# Tuning a minibinder against a MarR family regulator

The target is a MarR family winged helix-turn-helix transcriptional regulator from Rhizobiaceae, or possibly one domain of it: MPRQQTKTPRPSGMSARRIWANAAVRCRPSPQPAPVTKINAALKSHELTGEQAVVLETIAALDSPRVTDLRVALGLDPSTVSANLKPLLKRQFVVITEDVSNRRVRRVKLTGEGEMRLQWSRKILTTMDEAIKQKLAAHGVLEDVVAALRLLSRP

The starting design is an 83-residue helical minibinder: SMDEIIDELLELLENDDEEEFKKLARKSYRRYGEQMIMQILARIVEALDNGDKEEFERYFELLMQYAEEARKVEEELEEEAEQ

This is the structural model for those sequences.
């Protein structure tokens, strides 16, 4: 099939047209709603945005950081960090405590509920990743899609 | 919402608004991380399930352009962490 060629070379076999053609050869139509749709709805309804999950993960990784350290690690402006932190405080996923050695210093710590919510969010994301891979494999394009992403995203 | 961001990214890409695409892609990736890529992949799976070639090609192109910007954000985040 003649398609317009770009001046910038791309790895052969990674185009959307080639991947679609492979899917059309292997694919049977899927007449039923896919598990991906249900898992995606669960992800949206778990009430933890990706940004909030990143905040919680960063707090866990830095081990009770100062609020200023958290802002630097996230690379976000102070108002954005505060906007994400406020609902996490209200929902008691995190707490702000005084440093033992310096009571003027404020640190952010995950609560048990915050840790549980983060673990649940990770489980939903893992389940969705698996469901997406299963659907791509069922269409015969999993390896093509993965290869295309790896060529752009080097470890 | 991520759905609204994905719709806007697709429009920006198709209108060749490269500057605004890069800005929104990087901002959304810093905010949502891998969830954005998963949501775009979900749109690709839906297009495959529906036999909708045009939607598949649109979202696959979006995925490739978004992943490129996501890689750049990851490099920036690594540099910031080393300071």
């Amino acid at each position: 099939m003649p398609r317009q060629q770009t001046k910038t070379p791309r790895p052969s076999g990674m185009s959307a047209r080639r991947i679609w053609a492979n899917a059309a050869v292997r694919c049977r139509p899927s007449p039923q709603p896919a598990p991906v749709t249900k898992i995606n709805a669960a992800l949206k309804s778990h009430e933890l945005t990706g940004e909030q999950a990143v905040v919680l993960e960063t707090i866990a990784a830095l081990d009770s950081p100062r609020v200023t350290d958290l802002r630097v690690a996230l690379g976000l402006d102070p108002s954005t960090v505060s906007a994400n932190l406020k609902p996490l405080l209200k929902r008691q996923f995190v707490v702000i405590t005084e440093d033992v050695s310096n009571r003027r210093v404020r640190r952010v710590k995950l609560t048990g509920e915050g840790e549980m919510r983060l673990q649940w969010s990770r489980k939903i994301l893992t389940t969705m990743d698996e469901a997406i891979k299963q659907k791509l494999a069922a269409h015969g394009v999993l390896e093509d899609v993965v290869a295309a992403l790896r060529l752009l995203s080097r470890p | 919402s991520m759905d609204e961001i994905i719709d806007e990214l697709l429009e920006l890409l198709e209108n060749d608004d490269e500057e605004e695409f890069k800005k929104l892609a990087r901002k959304s990736y810093r905010r949502y991380g891998e969830q954005m890529i998963m949501q775009i992949l979900a749109r690709i799976v839906e297009a495959l399930d529906n036999g909708d070639k045009e939607e598949f090609e649109r979202y696959f192109e979006l995925l490739m352009q978004y992943a490129e910007e996501a890689r750049k954000v990851e490099e920036e985040l690594e540099e910031e962490a080393e300071q």

Every structure and binding outcome here is computed, not measured.

At the start, binder helix 3 lies against a hydrophobic patch formed by target Leu125, Ile132 and Leu136, bordered by Asp129, Lys135 and His139. Helix 4 meets target Ile19, Trp20, Ala148 and Leu149, while helix 2 reaches target Thr49 and Glu51. Each step makes replacements in the current lead, the best binder design so far.

## Step 1: p.Lys53Gln/p.Ala81Leu

Binder Lys53 rests on target Trp20, and Ala81 has no steady partner. Is binding lost with p.Lys53Gln/p.Ala81Leu?

No, it is predicted to be preserved. Gln53 adds a hydrogen bond to target Trp20, but binder Arg31 loses its backbone bond to target Glu51, perhaps an even trade. The starting design stays.

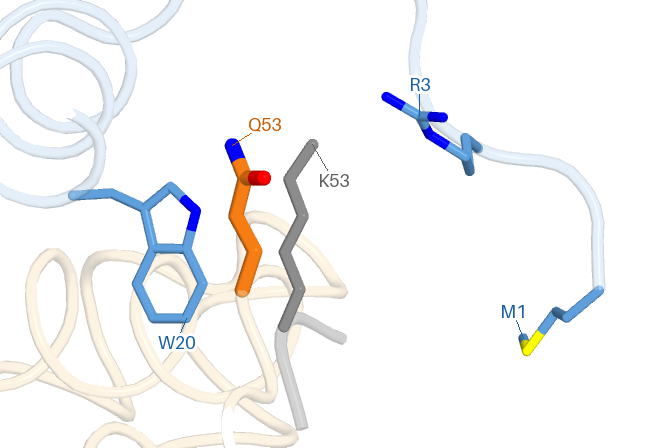
Binder p.Lys53Gln near target Trp20, with the old side chain gray, the new one orange and target residues blue. In every panel, a dashed line is a polar contact in that particular model; the description keeps to bonds found in a majority of the models.

## Step 2: p.Gln35Leu/p.Met38Arg/p.Lys53Gln/p.Ala81Leu

Imagine the same pair joined by p.Gln35Leu/p.Met38Arg. Binder Gln35 only grazes the target around Gly50, while Met38 lies on target Leu125 and Asp129. How would affinity compare?

Predicted affinity is higher, and all four replacements enter the current lead. Leu35 settles against target His46, Thr49 and Gly50, and Leu81 reaches target Ala73. Arg38 lies along target Leu125 and Met128 and forms a salt bridge with Asp129, a good match for its greasy stem and charged tip. Given step 1, the gain probably depends on position 35, 38 or both.

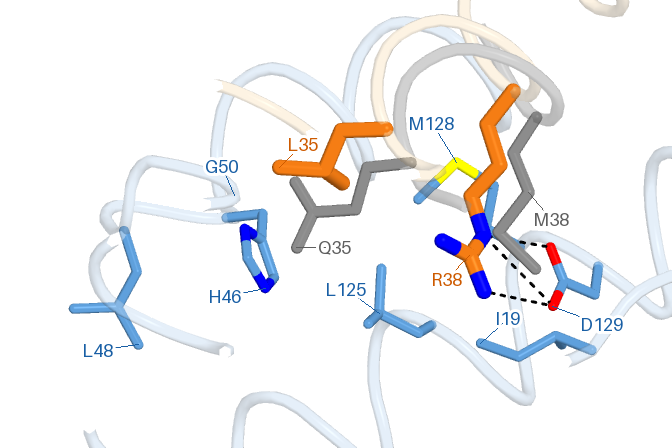
Binder p.Gln35Leu/p.Met38Arg with target His46, Gly50, Leu125 and Asp129.

## Step 3: p.Val45Gln/p.Leu63Asn/p.Arg71Gln/p.Glu74Leu

Binder Val45 nestles among target Val36, Lys135 and Leu136. Leu63 touches target Leu149, Arg71 touches target Ser15, and Glu74 is free. Are these four replacements worth making?

Probably not: predicted binding falls sharply, and no reliable complex emerges. Turning the hydrophobic contacts at 45 and 63 polar is a plausible cause.

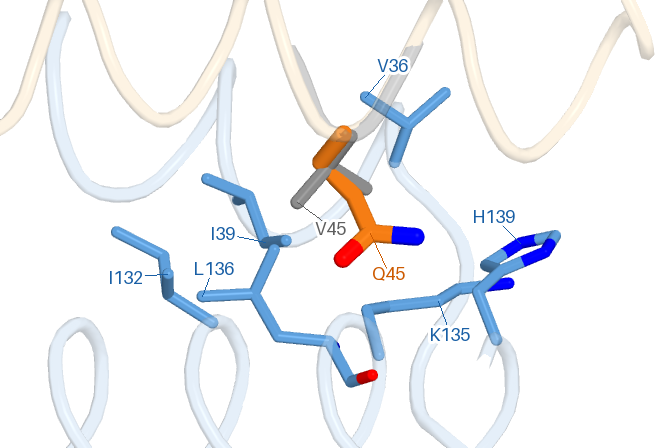
Binder p.Val45Gln, overlaid on the earlier pose, with target Val36, Lys135 and Leu136.

## Step 4: p.Ile37Met/p.Leu48Ala

Binder Ile37 has no lasting contact, and Leu48 leans on target His139. Does p.Ile37Met/p.Leu48Ala gain or lose affinity?

Neither, by prediction, so it is not kept. Ala48 still reaches target His139, suggesting that this position can manage without a large side chain.

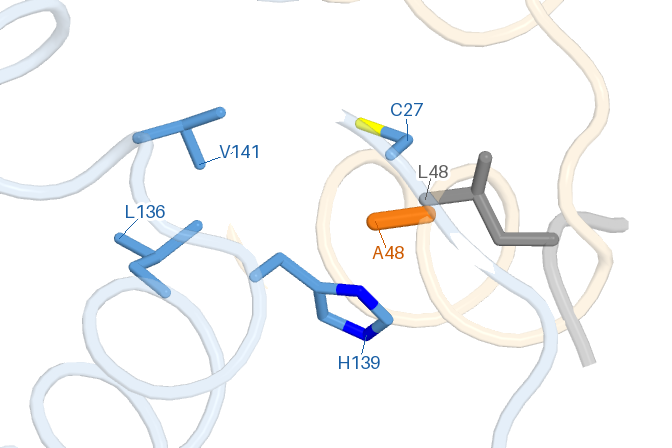
Binder p.Leu48Ala with target Leu136, His139 and Val141.

## Step 5: p.Glu34Tyr/p.Val45Gln

Binder Glu34 touches target Ile19, and Val45 sits by target Val36 and Leu136. What does p.Glu34Tyr/p.Val45Gln do to binding?

A large reduction is predicted, with no dependable placement of the binder. Gln45 is shared with step 3, which strengthens the suspicion that an amide suits this greasy spot poorly, though Tyr34 may contribute.

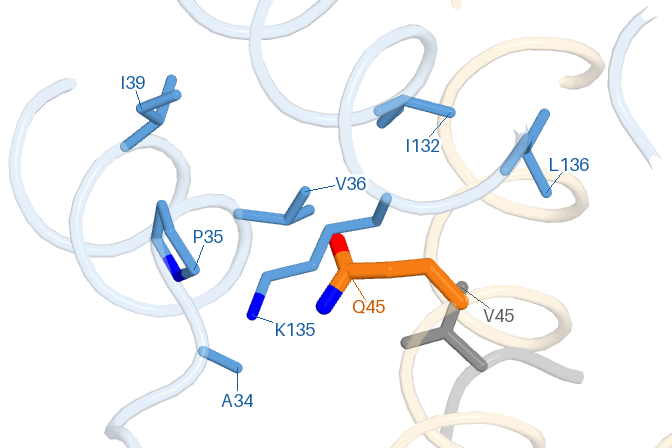
Binder p.Val45Gln with target Val36, Ile132 and Leu136.

## Step 6: p.Arg31Tyr/p.Leu35His

Binder Arg31 holds target Glu51 by a salt bridge and a backbone hydrogen bond, and Leu35 covers target Gly50. Is binding lost with p.Arg31Tyr/p.Leu35His?

Yes, predicted binding declines. Tyr31 touches target Glu51, Val54 and Leu76 and hydrogen bonds to Asn84, while His35 bonds to target Glu57. These apparently fail to repay the lost charge pair and leucine packing.

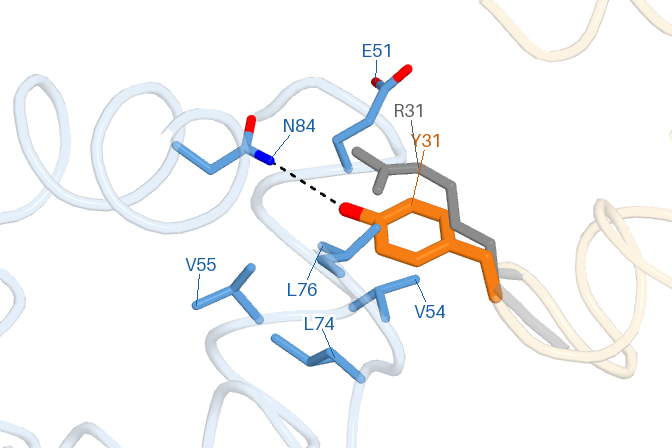
Binder p.Arg31Tyr with target Glu51, Val54 and Asn84, the old binder overlaid on the new pose.

## Step 7: p.Tyr29Phe/p.Leu35Gln/p.Leu48Phe/p.Met64Glu

Picture the current lead with these replacements. Binder Tyr29 is free, Leu35 and Leu48 meet target Gly50 and His139 respectively, and Met64 skims target Leu152. How would affinity compare?

It is predicted to be far lower, with no convincing docking. Losing Leu35 or crowding position 48 could be responsible, but the effects cannot be separated.

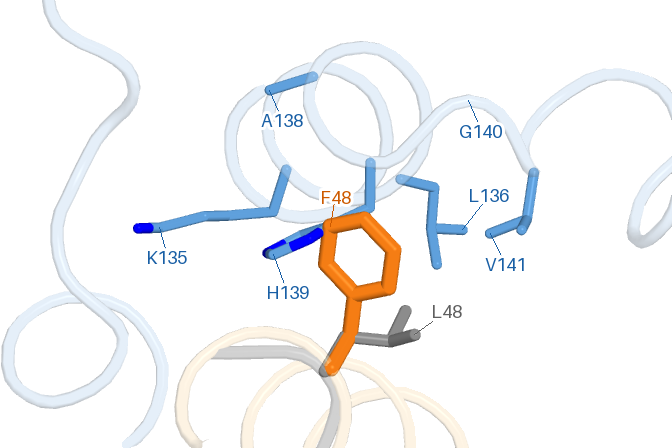
Binder p.Leu48Phe, overlaid on the earlier pose, with target Leu136, His139 and Val141.

## Step 8: p.Tyr32Gln/p.Glu80Ala

Binder Tyr32 rests on target Thr49, and Glu80 brushes target Gly75. Is p.Tyr32Gln/p.Glu80Ala worth a try?

Probably not, as a steep drop in binding is predicted. The binder docks differently, with Gln32 on target Ala73 and Ala80 unengaged. The aromatic ring may have helped seat helix 2.

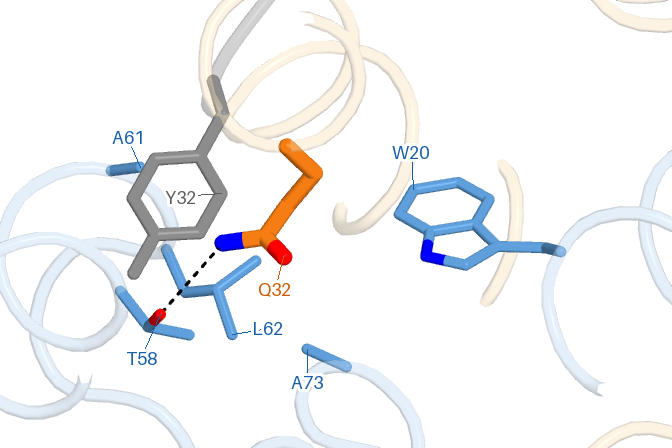
Binder p.Tyr32Gln with target Leu62 and Ala73, the old binder overlaid on the new pose.

## Step 9: p.Arg31Lys/p.Val45Tyr/p.Met64Phe/p.Ala67Trp

Binder Arg31 pairs with target Glu51, Val45 sits by target Leu136, Met64 is scarcely engaged, and Ala67 touches target Met14. Does this variant gain or lose affinity?

It loses heavily in the prediction, and its position becomes uncertain. Three added aromatic rings may be more than the interface can accommodate.

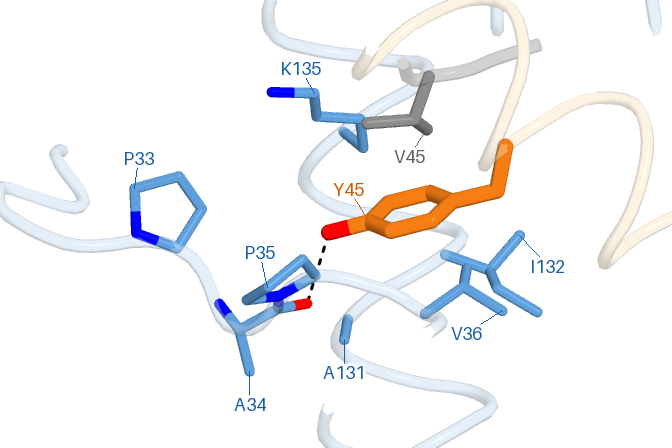
Binder p.Val45Tyr with target Val36, Ile132 and Lys135.

## Step 10: p.Gln39Arg/p.Glu46Asp/p.Asp49Leu/p.Ala70Arg

Binder Asp49 forms a salt bridge with target Lys135 and a hydrogen bond to His139. Binder Gln39, Glu46 and Ala70 touch little or nothing. What happens when all four change?

Predicted binding drops greatly, leaving no trustworthy complex. Leucine can make neither of Asp49's polar interactions, so it is the leading suspect.

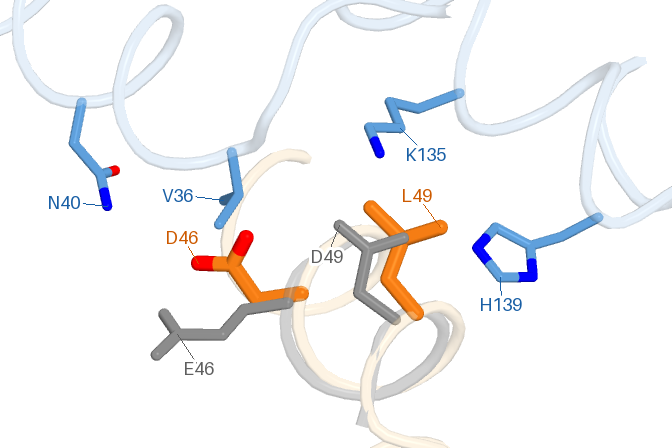
Binder p.Glu46Asp/p.Asp49Leu, overlaid on the earlier pose, with target Val36, Lys135 and His139.

## Step 11: p.Val45Trp/p.Leu63Trp/p.Met64Leu/p.Arg71Thr

Binder Val45, Leu63 and Arg71 contact target Leu136, Leu149 and Ser15 respectively, while Met64 hardly engages. Is binding lost with this set?

Yes, a severe decline is predicted, without a credible binding mode. Tryptophan is hydrophobic but may be too bulky at 45 or 63.

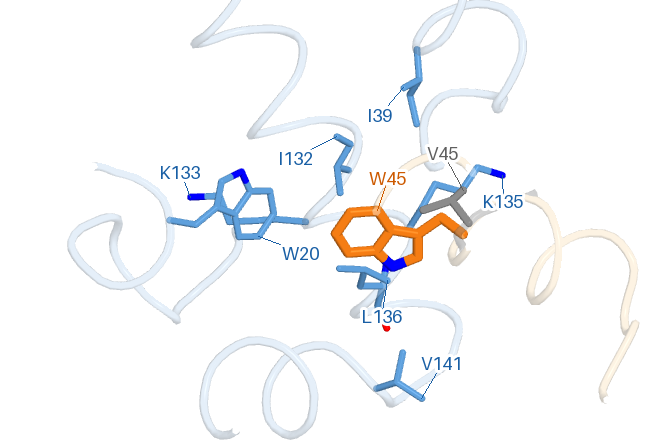
Binder p.Val45Trp, overlaid on the earlier pose, with target Ile132, Lys135 and Leu136.

## Step 12: p.Arg31Leu/p.Arg38Gln/p.Asp49Asn/p.Arg71Leu

Binder Arg31, Arg38 and Asp49 pair with target Glu51, Asp129 and Lys135 respectively, and Arg71 touches target Ser15. Imagine all four made neutral. How would affinity compare?

Modelled affinity is far lower, and the binder sits differently. Leu31 disengages, and Leu71 moves to the area of target Trp120. Gln38 hydrogen bonds to the backbone of target Asp129 and Asn49 to target His139, but the salt bridges are gone. Charge pairing probably helps orient the binder.

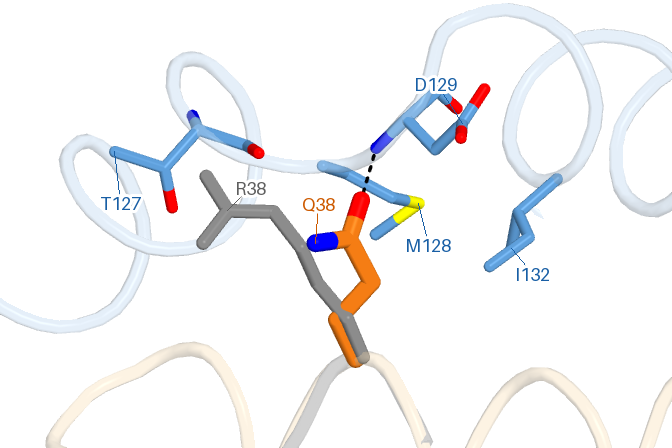
Binder p.Arg38Gln with target Met128, Asp129 and Ile132, the old binder overlaid on the new pose.

## Step 13: p.Glu34Ile/p.Leu81Tyr

Binder Glu34 touches target Ile19, and Leu81 touches target Ala73. Is p.Glu34Ile/p.Leu81Tyr worthwhile?

Not for binding: little change is expected, and the current lead stays. Ile34 loses its contact, while Tyr81 finds target Thr8 and Val72. Either both changes are tolerated or they cancel.

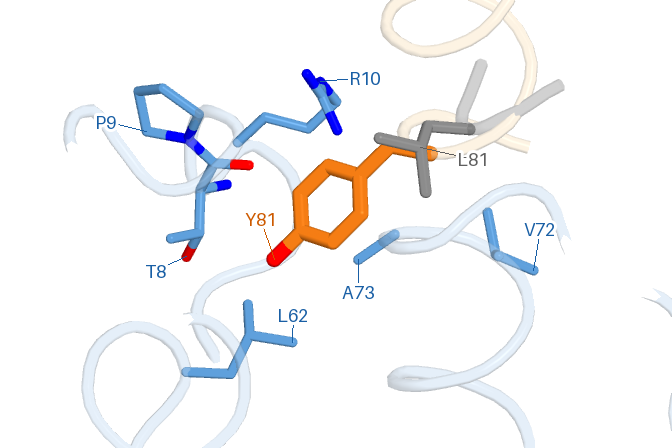
Binder p.Leu81Tyr with target Thr8, Val72 and Ala73.

## Step 14: p.Leu35Ile/p.Leu81His

Binder Leu35 spans target His46, Thr49 and Gly50, and Leu81 meets target Ala73. Does p.Leu35Ile/p.Leu81His gain or lose affinity?

It loses predicted affinity. Ile35 keeps only target Gly50, and His81 has no stable partner. Isoleucine branches closer to the backbone than leucine, so shape may matter at 35, although His81 could share the blame.

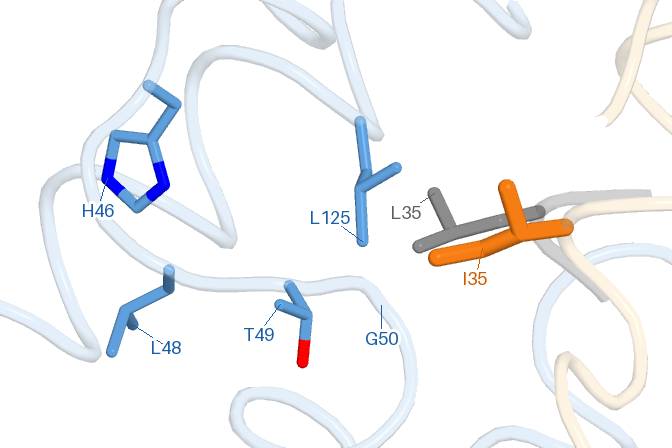
Binder p.Leu35Ile with target His46, Thr49 and Gly50.

## Step 15: p.Ala42Leu/p.Ala67Arg

Binder Ala42 grazes target Val36, Ile39 and Asn40, and Ala67 lies on target Met14. What comes of p.Ala42Leu/p.Ala67Arg?

No meaningful shift in binding is predicted, and neither is kept. Leu42 reaches target Met128 and Ile132, and Arg67 bonds to the backbone of target Leu149. The contacts do not explain why this brings no gain.

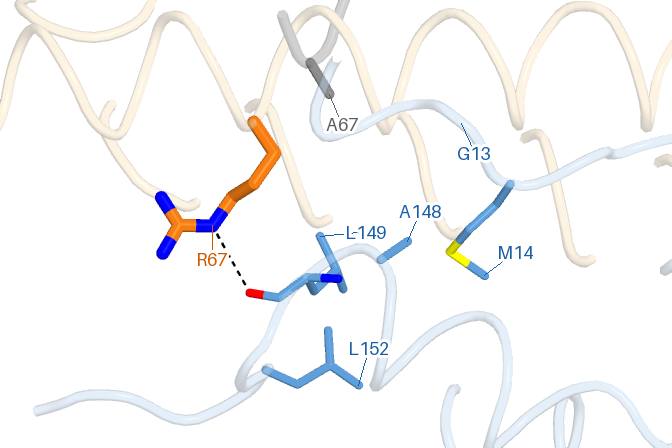
Binder p.Ala67Arg with target Met14, Leu149 and Leu152.

## Step 16: p.Leu48Ile/p.Glu68Asp/p.Glu74Arg/p.Leu77Ile

Binder Leu48 meets target His139, Glu68 meets target Ser12, Glu74 is free, and Leu77 skims target Leu74. Is binding lost with these replacements?

Yes, computed binding weakens. Ile48 keeps target His139, Asp68 moves to target Leu152, Arg74 brushes target Ser153, and Ile77 reaches target Ala73. These contacts offer no clear cause.

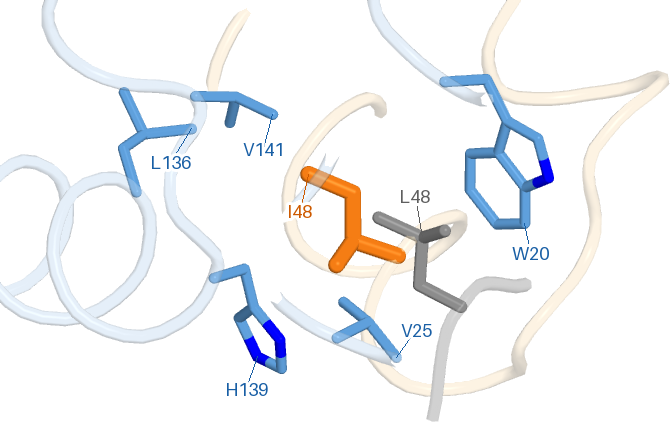
Binder p.Leu48Ile with target Leu136, His139 and Val141.

## Step 17: p.Leu41Phe/p.Leu48Ala

Binder Leu41 lies against target Trp20 and Ile132, and Leu48 against target His139. Suppose the only change is p.Leu41Phe/p.Leu48Ala. How would affinity compare?

It is predicted to be much lower, with no well-defined complex. Ala48 is tolerated in step 4, so Phe41 is the likelier cause, perhaps because its rigid ring cannot fit where leucine does.

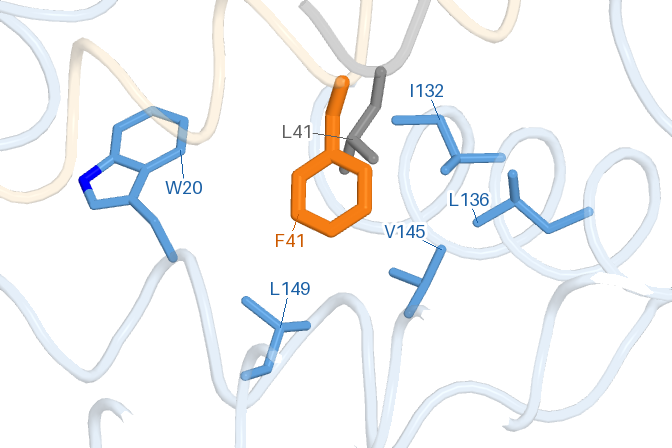
Binder p.Leu41Phe with target Trp20, Ile132 and Leu136.

## Step 18: p.Tyr29Phe/p.Leu35Val/p.Glu61Pro/p.Glu80Asp

Of these binder residues, only Leu35 makes firm contact, with target His46, Thr49 and Gly50. Is the set worth adopting?

Probably not; binding is predicted to fall. Val35 trades those partners for target Leu125, and binder Phe60 leaves target Val145. The shorter side chain may fit less well, and Pro61 may distort helix 4.

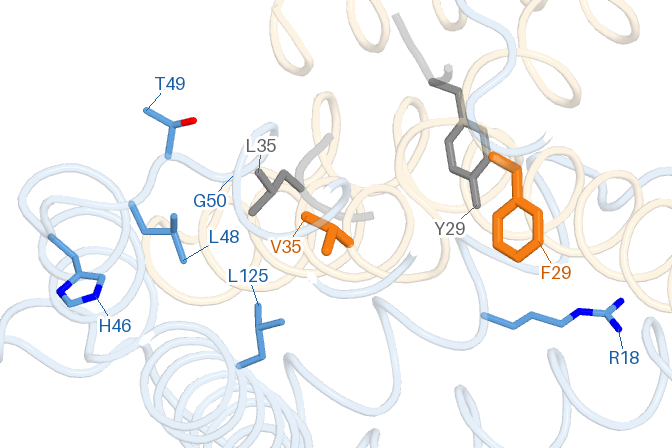
Binder p.Tyr29Phe/p.Leu35Val with target His46, Gly50 and Leu125.

## Step 19: p.Met64Lys/p.Leu77Ile

Binder Met64 only brushes target Gly13 and Leu152, and Leu77 grazes target Leu74. Does p.Met64Lys/p.Leu77Ile gain or lose affinity?

It gains predicted affinity and becomes the current lead. Lys64 rests on target Ala148, and Ile77 on target Ala73. The binder shifts, bringing its Arg30 to target Gly75 and its Glu34 to target Arg18 and the backbone of Trp20. This reseating may explain the gain, which neither replacement can claim alone.

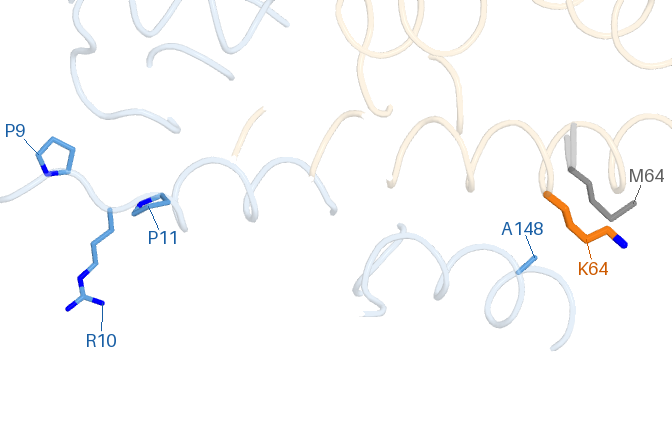
Binder p.Met64Lys with target Arg10, Pro11 and Ala148.

## The resulting design

The best design comes from step 19 and carries p.Gln35Leu/p.Met38Arg/p.Lys53Gln/p.Met64Lys/p.Leu77Ile/p.Ala81Leu. It is predicted to bind far better than the start, with a confidently modelled interface.

Its sequence is: SMDEIIDELLELLENDDEEEFKKLARKSYRRYGELMIRQILARIVEALDNGDQEEFERYFELLKQYAEEARKVEEEIEEELEQ

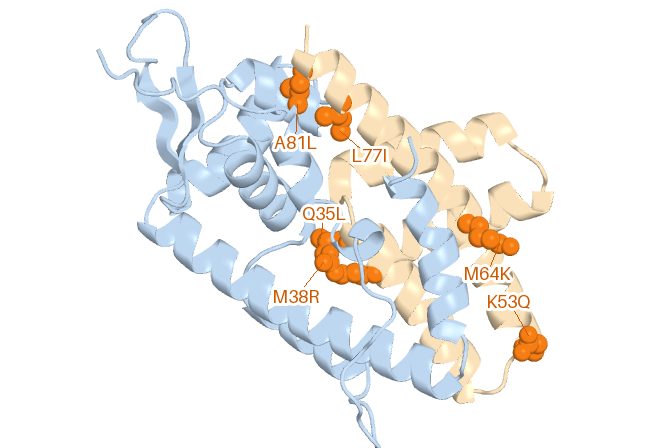
The final complex, with the target pale blue, the binder pale orange and side chains that differ from the start as orange spheres.

## What this target wants from a binder

The predictions favor modest aliphatic side chains along binder helix 3: Leu35 against target Gly50, Val54 and Leu125, Leu41 against target Trp20 and Ile132, and Val45 among target Val36, Ile132 and Leu136. Every variant replacing one of these three fares worse, though always alongside other changes.

Around that core, they favor complementary charges, with binder Arg31, Arg38 and Asp49 facing target Glu51, Asp129 and Lys135. In the final model, binder Glu74 and Glu78 also pair with target Arg18.

Helix 4 extends the packing. Binder Phe60, Leu63, Lys64 and Ala67 cover target Val145, Ala148, Leu149 and Leu152, while hydrophobic binder Ile77 and Leu81 reach target Ala73 and Val72.

The predictions argue against polar or beta-branched residues at binder position 35, phenylalanine at 41, glutamine or large aromatics at 45, neutralizing the salt bridges, and probably removing the ring of Tyr32. Added contacts alone do not reliably improve predicted binding, so the core's shape and charge pairs come first.